# Side-chain swaps in a minibinder against a bacterial transposase

A surface that mixes positive charge with exposed hydrocarbon poses a chemical problem: a binder must accommodate both, and burying a charged group costs it its hydration. This site on a bacterial transposase offered such a mixture, spread over a helix, several strands and a loop rich in lysine and arginine.

Target sequence: MKHVVDKMLDKHQKLVHSEGVKILSHTQREIDEWVQHTVTIEGCDAPFKFRRTKKYRSLQGHKVNMTYYPETETVAGFDFEVMKVVRIKRF

Starting binder, 91 residues: GEEEESAEEAEERAELAGPDQNQLELIRKLKSVITYLEKELAELKKKKKKSGKVKKEIKKIIRSLRILRNFYNFLMREKREAEREAKELLQ

Computed backbone of the complex, before any changes:
């Protein structure tokens, strides 16, 4: 529990808000009843991930406002940085 | 943009603007962590003899609770704002 408390304090500290950022790529993958949306932006190698119930017209080339925090995902034993989106809307 | 937005396009923008599952999960985790700390604090305050270590731990928990409650309140406001903006996009 102490580790979980520290992780939560860290997320609070690392929360970022970005306005008017241009989406470079937008992929959409159906997983069960959700659609996993993954976007990338200029200047950041980490993907930005959020979930919705539908596929949409691509956000590629559009500007958005986002609030997000970094998190490490482990896939096949390798650690990757992912940006967890908590809020996104078109600019 | 000067063209009329279809009902489907408006619903798309509204759903995108609404609360994200990452936000909802973060809110749930925050509530769980806050509850844990409240219980821990209550147990520490029951001790008849409080060592310097116990007193220091109590102060740490109080500071953490202050930060985490503020974070929870912030996320709840963001969620309510997202819901309001999503509704406005459909009108």
């Amino acid at each position: 529990m102490k580790h979980v408390v520290d992780k939560m304090l860290d997320k609070h500290q690392k929360l970022v808000h970005s306005e008017g950022v241009k989406i470079l790529s937008h992929t959409q993958r159906e997983i069960d009843e959700w659609v996993q949306h993954t976007v990338t932006i200029e200047g950041c190698d980490a993907p930005f991930k959020f979930r919705r119930t539908k596929k949409y017209r691509s956000l590629q080339g559009h500007k958005v406002n986002m609030t997000y925090y970094p998190e490490t995902e482990t896939v096949a034993g390798f650690d990757f940085e992912v940006m967890k989106v908590v809020r996104i809307k078109r600019f | 943009g000067e063209e009329e937005e279809s009902a489907e396009e408006a619903e798309e923008r509204a759903e995108l603007a609404g609360p994200d599952q990452n936000q909802l999960e973060l809110i749930r985790k925050l509530k769980s962590v806050i509850t844990y700390l409240e219980k821990e604090l209550a147990e520490l305050k029951k001790k008849k003899k409080k060592s310097g270590k116990v007193k220091k731990e109590i102060k740490k928990i109080i500071r953490s609770l202050r930060i985490l409650r503020n974070f929870y309140n912030f996320l709840m406001r963001e969620k309510r704002e997202a819901e309001r903006e999503a509704k406005e996009l459909l009108q």

All structures and binding outcomes came from computational predictions of the interface, not from measurement. Each trial altered the best binder so far, the incumbent, and was judged against it.

## Asp20→Trp + Gln23→Val

The binder's loop residue Asp20 formed a salt bridge with target Arg52 and touched Phe50 and Val86; Gln23, in helix 2, also met Val86. Predicted binding deteriorated after these swaps. Val23 kept its contact, but Trp20 only grazed target Arg51 and Arg52, suggesting that the indole poorly replaced a small polar group.

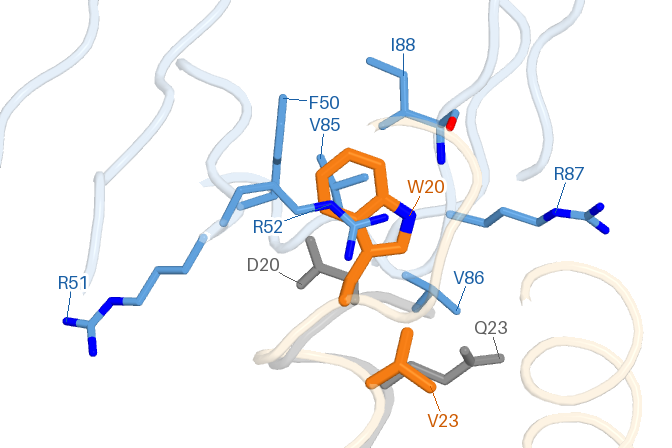
Asp20→Trp + Gln23→Val near target Arg52 and Val86, with old side chains gray, new ones orange and target residues blue. Dashes in these pictures mark polar contacts in a single prediction; the description keeps to bonds found in a majority of the models.

## Ala82→Gln

Ala82, in binder helix 3, rested against target Arg87. With glutamine there, affinity was expected to fall. Gln82 touched the same arginine, so the contacts offered no clear explanation.

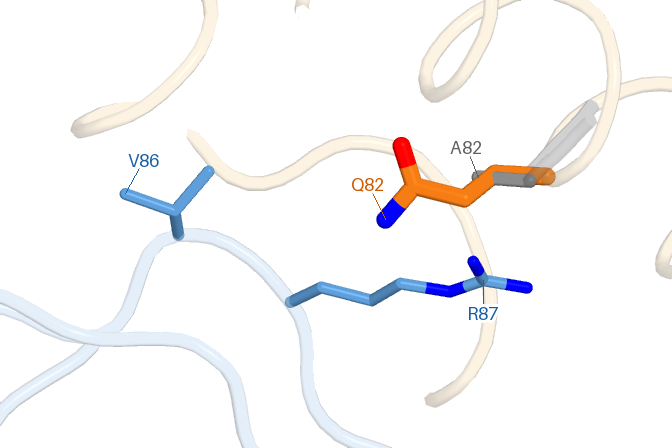
Ala82→Gln beside target Val86 and Arg87.

## Glu25→Asp + Leu26→Asp

In helix 2, Glu25 paired with target Arg51, while Leu26 lay against Met8 and Tyr69. Carrying both aspartates, the binder was predicted to bind worse than the incumbent. The shorter Asp25 lost the salt bridge. Asp26 gained one with target Lys11 and hydrogen-bonded to Tyr69, but placing charge against Met8 may have been costly.

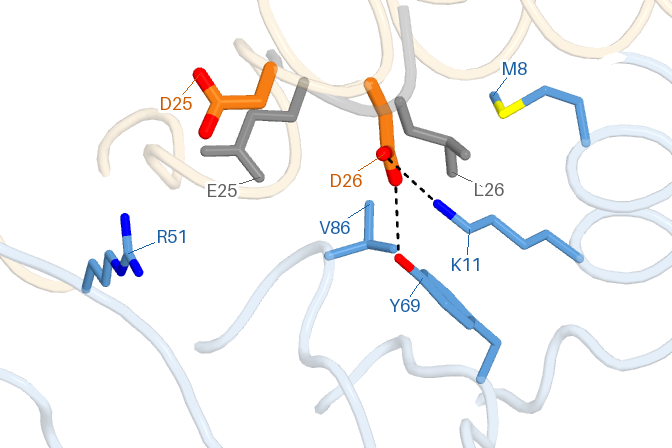
Glu25→Asp + Leu26→Asp with target Met8, Lys11, Arg51 and Tyr69.

## Glu78→Met

Glu78, in helix 3, formed a salt bridge with target Arg87. Modelled binding improved after the swap, which was carried forward. Met78 lay against both Thr67 and Arg87 of the target, plausibly giving better nonpolar coverage while binder Glu81 and Glu85 still met the arginine's charge.

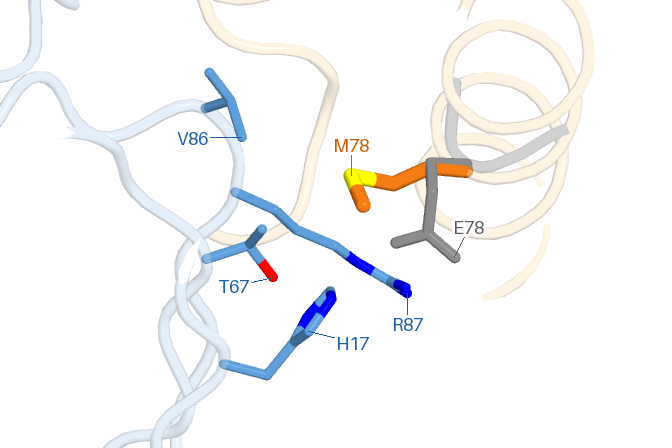
Glu78→Met near target Thr67 and Arg87.

## Lys29→Phe + Leu30→Gln

In helix 2, Lys29 skimmed target Met8 and Leu30 sat against it. With these swaps, predicted affinity fell sharply. Both replacements touched Met8, but binder Tyr36 and Ile67 lost contact with target Val5 and His12, respectively. Polar glutamine may have unsettled this hydrophobic face, although neither swap was tested alone.

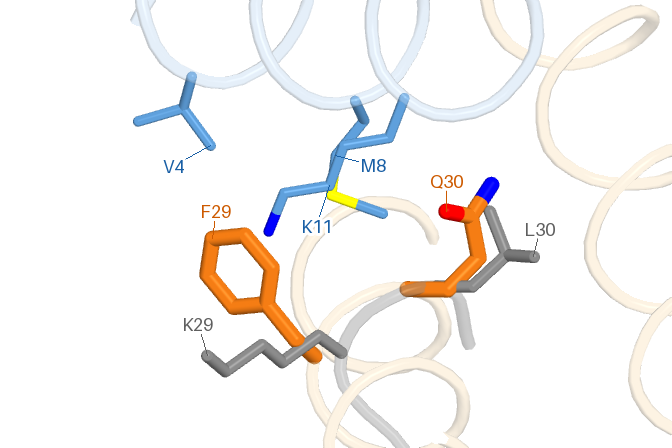
Lys29→Phe + Leu30→Gln near target Val4, Met8 and Lys11.

## Glu12→Tyr + Glu15→Asp

Both helix 1 glutamates touched target Tyr56; Glu12 also paired with Arg57, and Glu15 with Lys54. Carrying the swaps, the binder was predicted to bind like the incumbent, which stayed. Both salt bridges disappeared while the Tyr56 contacts persisted, suggesting that these probably exposed ion pairs contributed little.

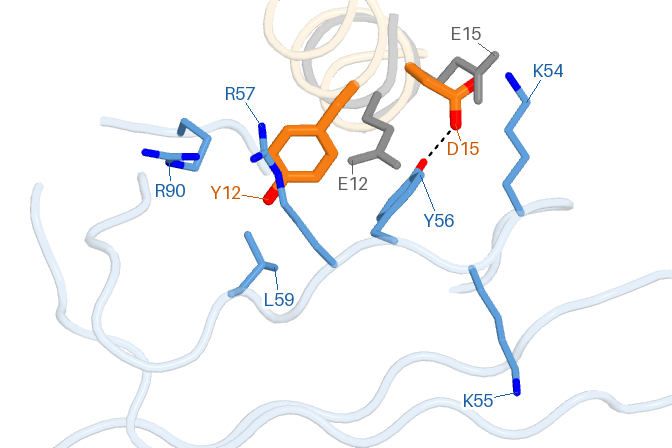
Glu12→Tyr + Glu15→Asp beside target Lys54, Tyr56 and Arg57.

## Glu12→Trp + Gln21→Trp

Glu12 engaged target Tyr56 and Arg57, while Gln21, in helix 2, touched Trp34 and Arg51. Computed binding deteriorated. Trp12 spread over target Tyr56, Leu59 and Arg90, and Trp21 kept its predecessor's partners. However, binder residues 12, 15 and 25 all lost salt bridges, perhaps because the rings disturbed their surroundings.

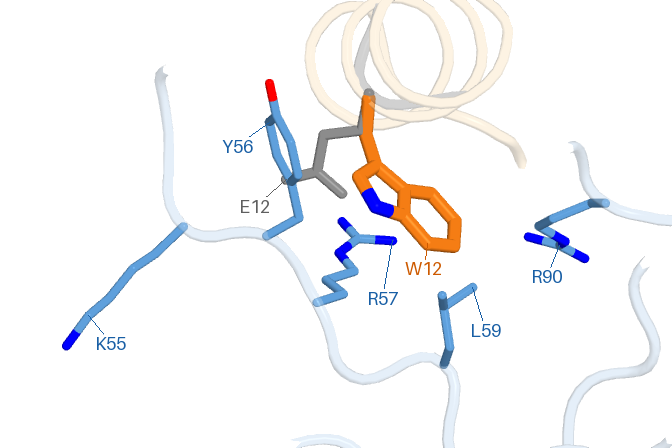
Glu12→Trp near target Tyr56, Arg57, Leu59 and Arg90.

## Ser32→Phe + Ala82→Glu

Ser32, in helix 2, had no stable partner; Ala82 touched target Arg87. With both replaced, affinity was expected to fall. Phe32 reached target Met1, and Glu82 paired with Arg87, but binder Glu85 lost its own bridge to that arginine. Together with the glutamine result, this hinted that position 82 suited a small residue.

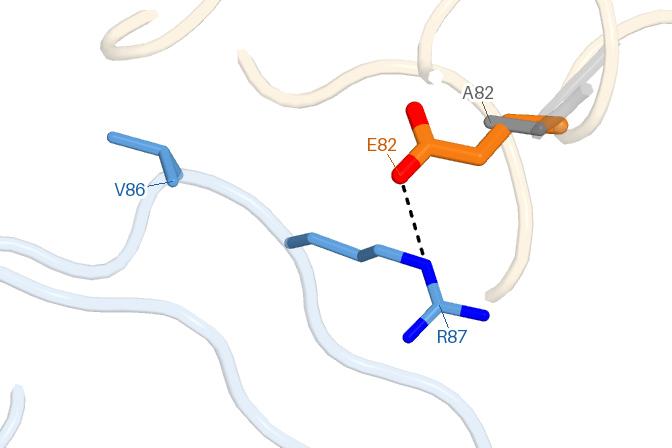
Ala82→Glu beside target Val86 and Arg87.

## Gln23→Leu + Met78→Glu

Gln23 touched target Val86, and Met78 covered Thr67 and Arg87. So altered, the binder was predicted to bind about as well as the incumbent, which was retained. Leu23 kept the Val86 contact, while Glu78 exchanged Thr67 for the Arg87 salt bridge. Leucine may have offset the loss of methionine, but its effect was not isolated.

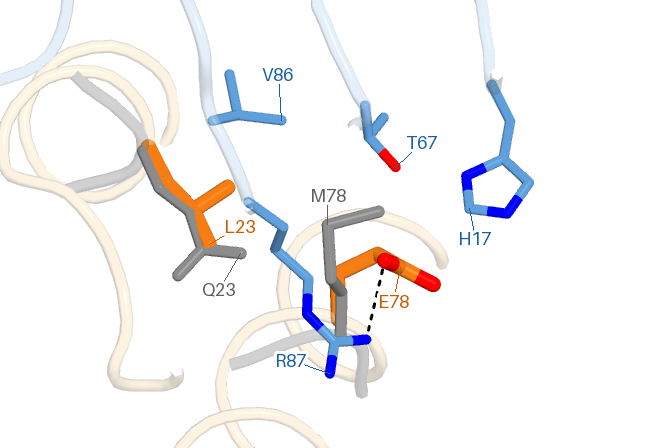
Gln23→Leu + Met78→Glu with target Thr67, Val86 and Arg87.

## Asp20→Asn + Ser64→Gln

Asp20 paired with target Arg52 and touched Val86; Ser64, in helix 3, scarcely reached Leu9. Predicted binding improved, and both swaps were kept. Asn20, whose amide can donate hydrogen bonds, bonded to the backbone of target Val85 and Val86, while the backbone of binder Gly18 and Pro19 engaged Arg52. The longer Gln64 settled against target Leu9. Either change could have supplied the gain.

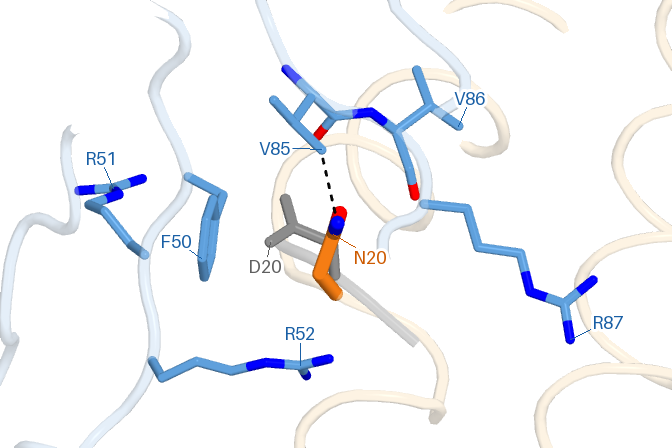
Asp20→Asn near target Arg52, Val85 and Val86.

## Gln23→Pro + Gln64→Ser

Gln23 contacted target Val86, and Gln64 target Leu9. With these swaps, modelled affinity fell steeply. Pro23 still touched Val86, but Ser64 fell short of Leu9, and binder Leu16 lost target Phe50 and Tyr56. Proline, lacking a backbone NH, may have distorted the start of helix 2, compounding the lost packing at position 64.

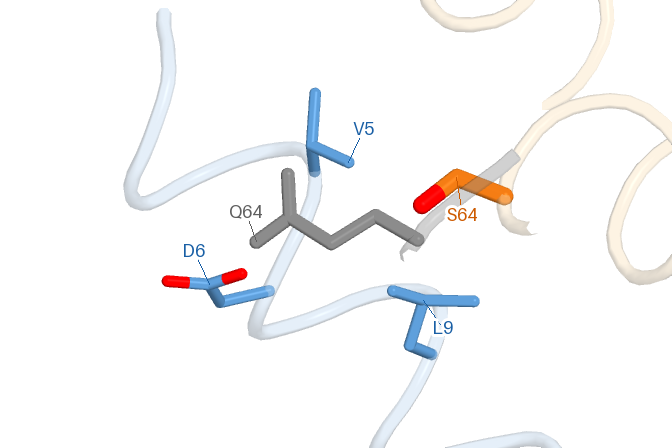
Gln64→Ser near target Val5, Asp6 and Leu9.

## Leu16→Trp + Glu85→Trp

Leu16, in helix 1, nestled among target Phe50, Tyr56, Leu59 and Ile88; Glu85, in helix 3, paired with Arg87 and Lys89. Carrying both tryptophans, the binder was predicted to bind worse than the incumbent. Trp16 found no new partner, and Trp85 merely leaned on Lys89. Crowding and the lost salt bridges were both plausible causes.

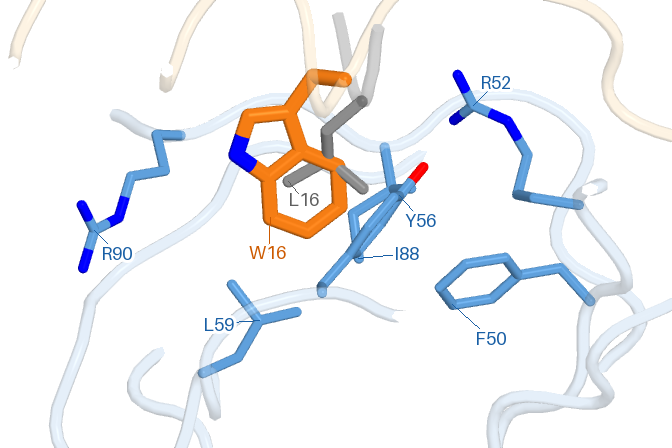
Leu16→Trp among target Phe50, Tyr56, Leu59 and Ile88.

## Glu8→Asp + Lys29→Leu

Glu8, in helix 1, had no stable partner, while Lys29 lay near the like charge of target Lys11. Computed binding remained comparable, and neither swap was kept. Asp8 stayed unengaged and Leu29 only brushed target Met8, so removing the repulsion apparently achieved little.

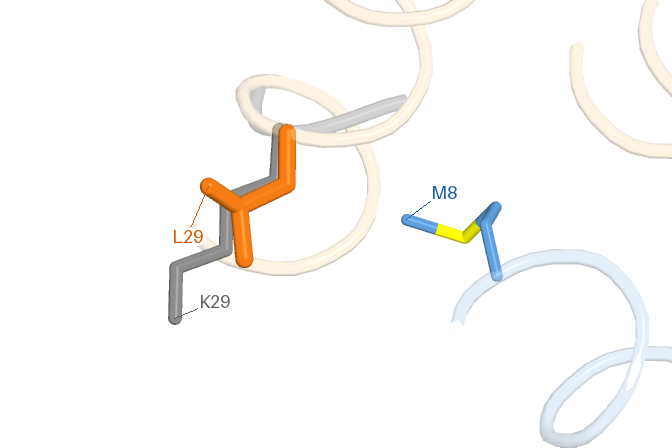
Lys29→Leu beside target Met8.

## Leu26→Ala

Leu26 spanned target Met8 and Tyr69. With alanine there, affinity was expected to fall. Ala26 lost Tyr69 and hardly reached Met8. This single swap, consistent with the aspartate result, suggested a need for nonpolar bulk.

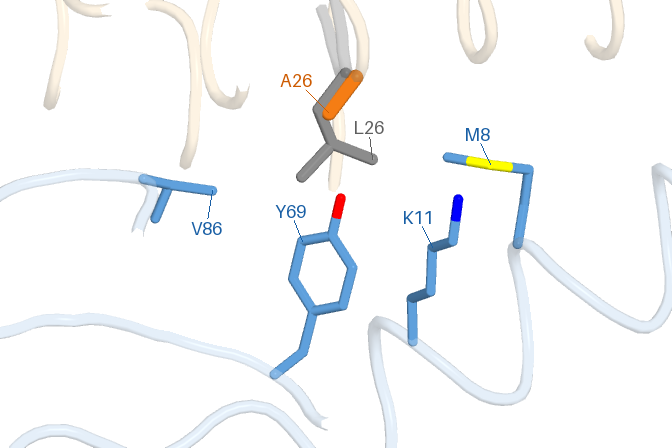
Leu26→Ala near target Met8 and Tyr69.

## Glu15→Asp + Lys29→Glu

Glu15 paired with target Lys54 and hydrogen-bonded to Tyr56 and Arg52; Lys29 faced target Lys11. Carrying both swaps, the binder was predicted to bind better than the incumbent and replaced it. Asp15 kept the hydrogen bonds but lost the salt bridge, while Glu29 turned repulsion into an ion pair with Lys11. That charge reversal seemed the likelier cause, though it was never isolated.

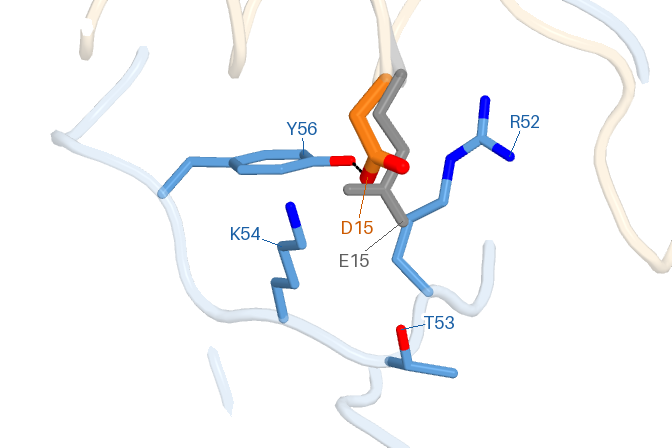
Glu15→Asp near target Arg52, Lys54 and Tyr56.

## Leu16→Trp + Asn22→Tyr

Leu16 occupied its hydrophobic pocket, and Asn22, in helix 2, hydrogen-bonded to the backbone of target Lys49 and Val85. Modelled binding deteriorated. Trp16 lost target Phe50 and Lys89. Tyr22 bonded to target Gln36 and touched neighbouring strand residues, but gave up the backbone bonds. Both positions probably fitted smaller side chains better.

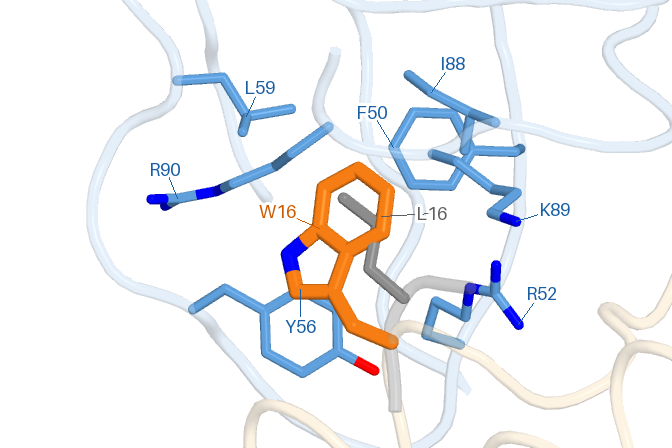
Leu16→Trp with target Phe50, Tyr56, Ile88 and Lys89.

## Pro19→Asn + Glu25→Trp

The backbone of loop residue Pro19 hydrogen-bonded to target Arg52, and Glu25 paired with Arg51. With these swaps, predicted affinity fell. Both interactions vanished, and Trp25 only skimmed target Lys11 and Tyr69. A looser loop, the missing charge or both may have been responsible.

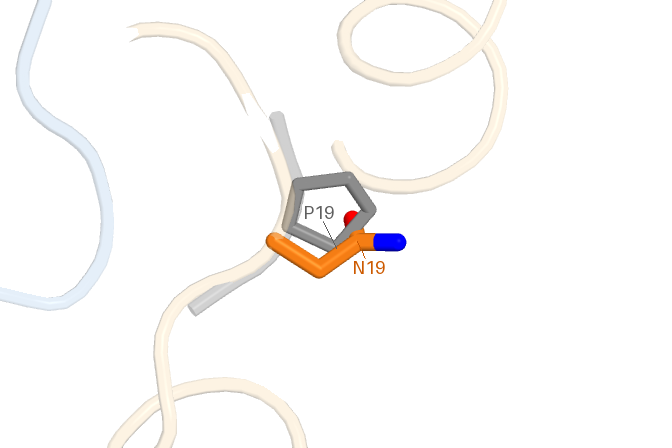
Pro19→Asn, with no target residue close enough to be drawn.

## What the target asked of a binder

The best design carried Glu15→Asp + Asp20→Asn + Lys29→Glu + Ser64→Gln + Glu78→Met. It was predicted to bind far better than the starting binder, with a confidently modelled interface.

Final sequence: GEEEESAEEAEERADLAGPNQNQLELIRELKSVITYLEKELAELKKKKKKSGKVKKEIKKIIRQLRILRNFYNFLMRMKREAEREAKELLQ

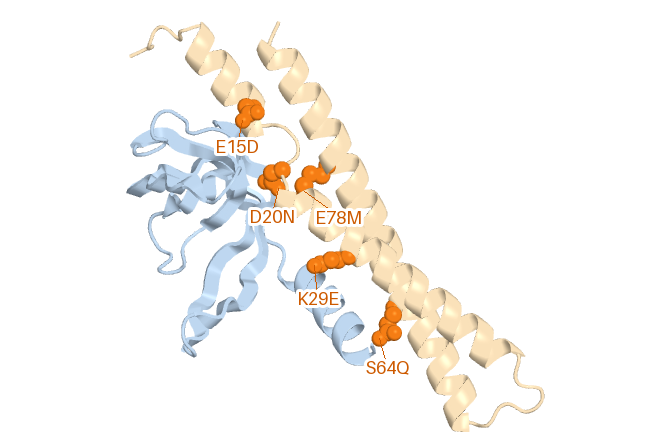
The final complex, with the target pale blue, the binder pale orange and side chains differing from the start as orange spheres.

The predictions favored moderate nonpolar side chains on the binder: Leu16 in the target pocket around Phe50 and Tyr56, Leu26 and Leu30 against target Met8, and Met78 over target Thr67 and Arg87. They also favored small amides at binder positions 20 and 22 for the target's strand backbone, and enough length at 64 to reach target Leu9. Glutamates at binder positions 25, 29 and 85 complemented target Arg51, Lys11 and the Arg87–Lys89 pair, respectively.

Only positions 26, 78 and 82 were tested singly, so the other preferences were less certain. The predictions argued against shrinking or charging binder position 26, enlarging 82, placing proline at 23, and introducing tryptophan at the interface positions tried. A new salt bridge did not reliably help, particularly where it displaced nonpolar packing or an existing ion pair.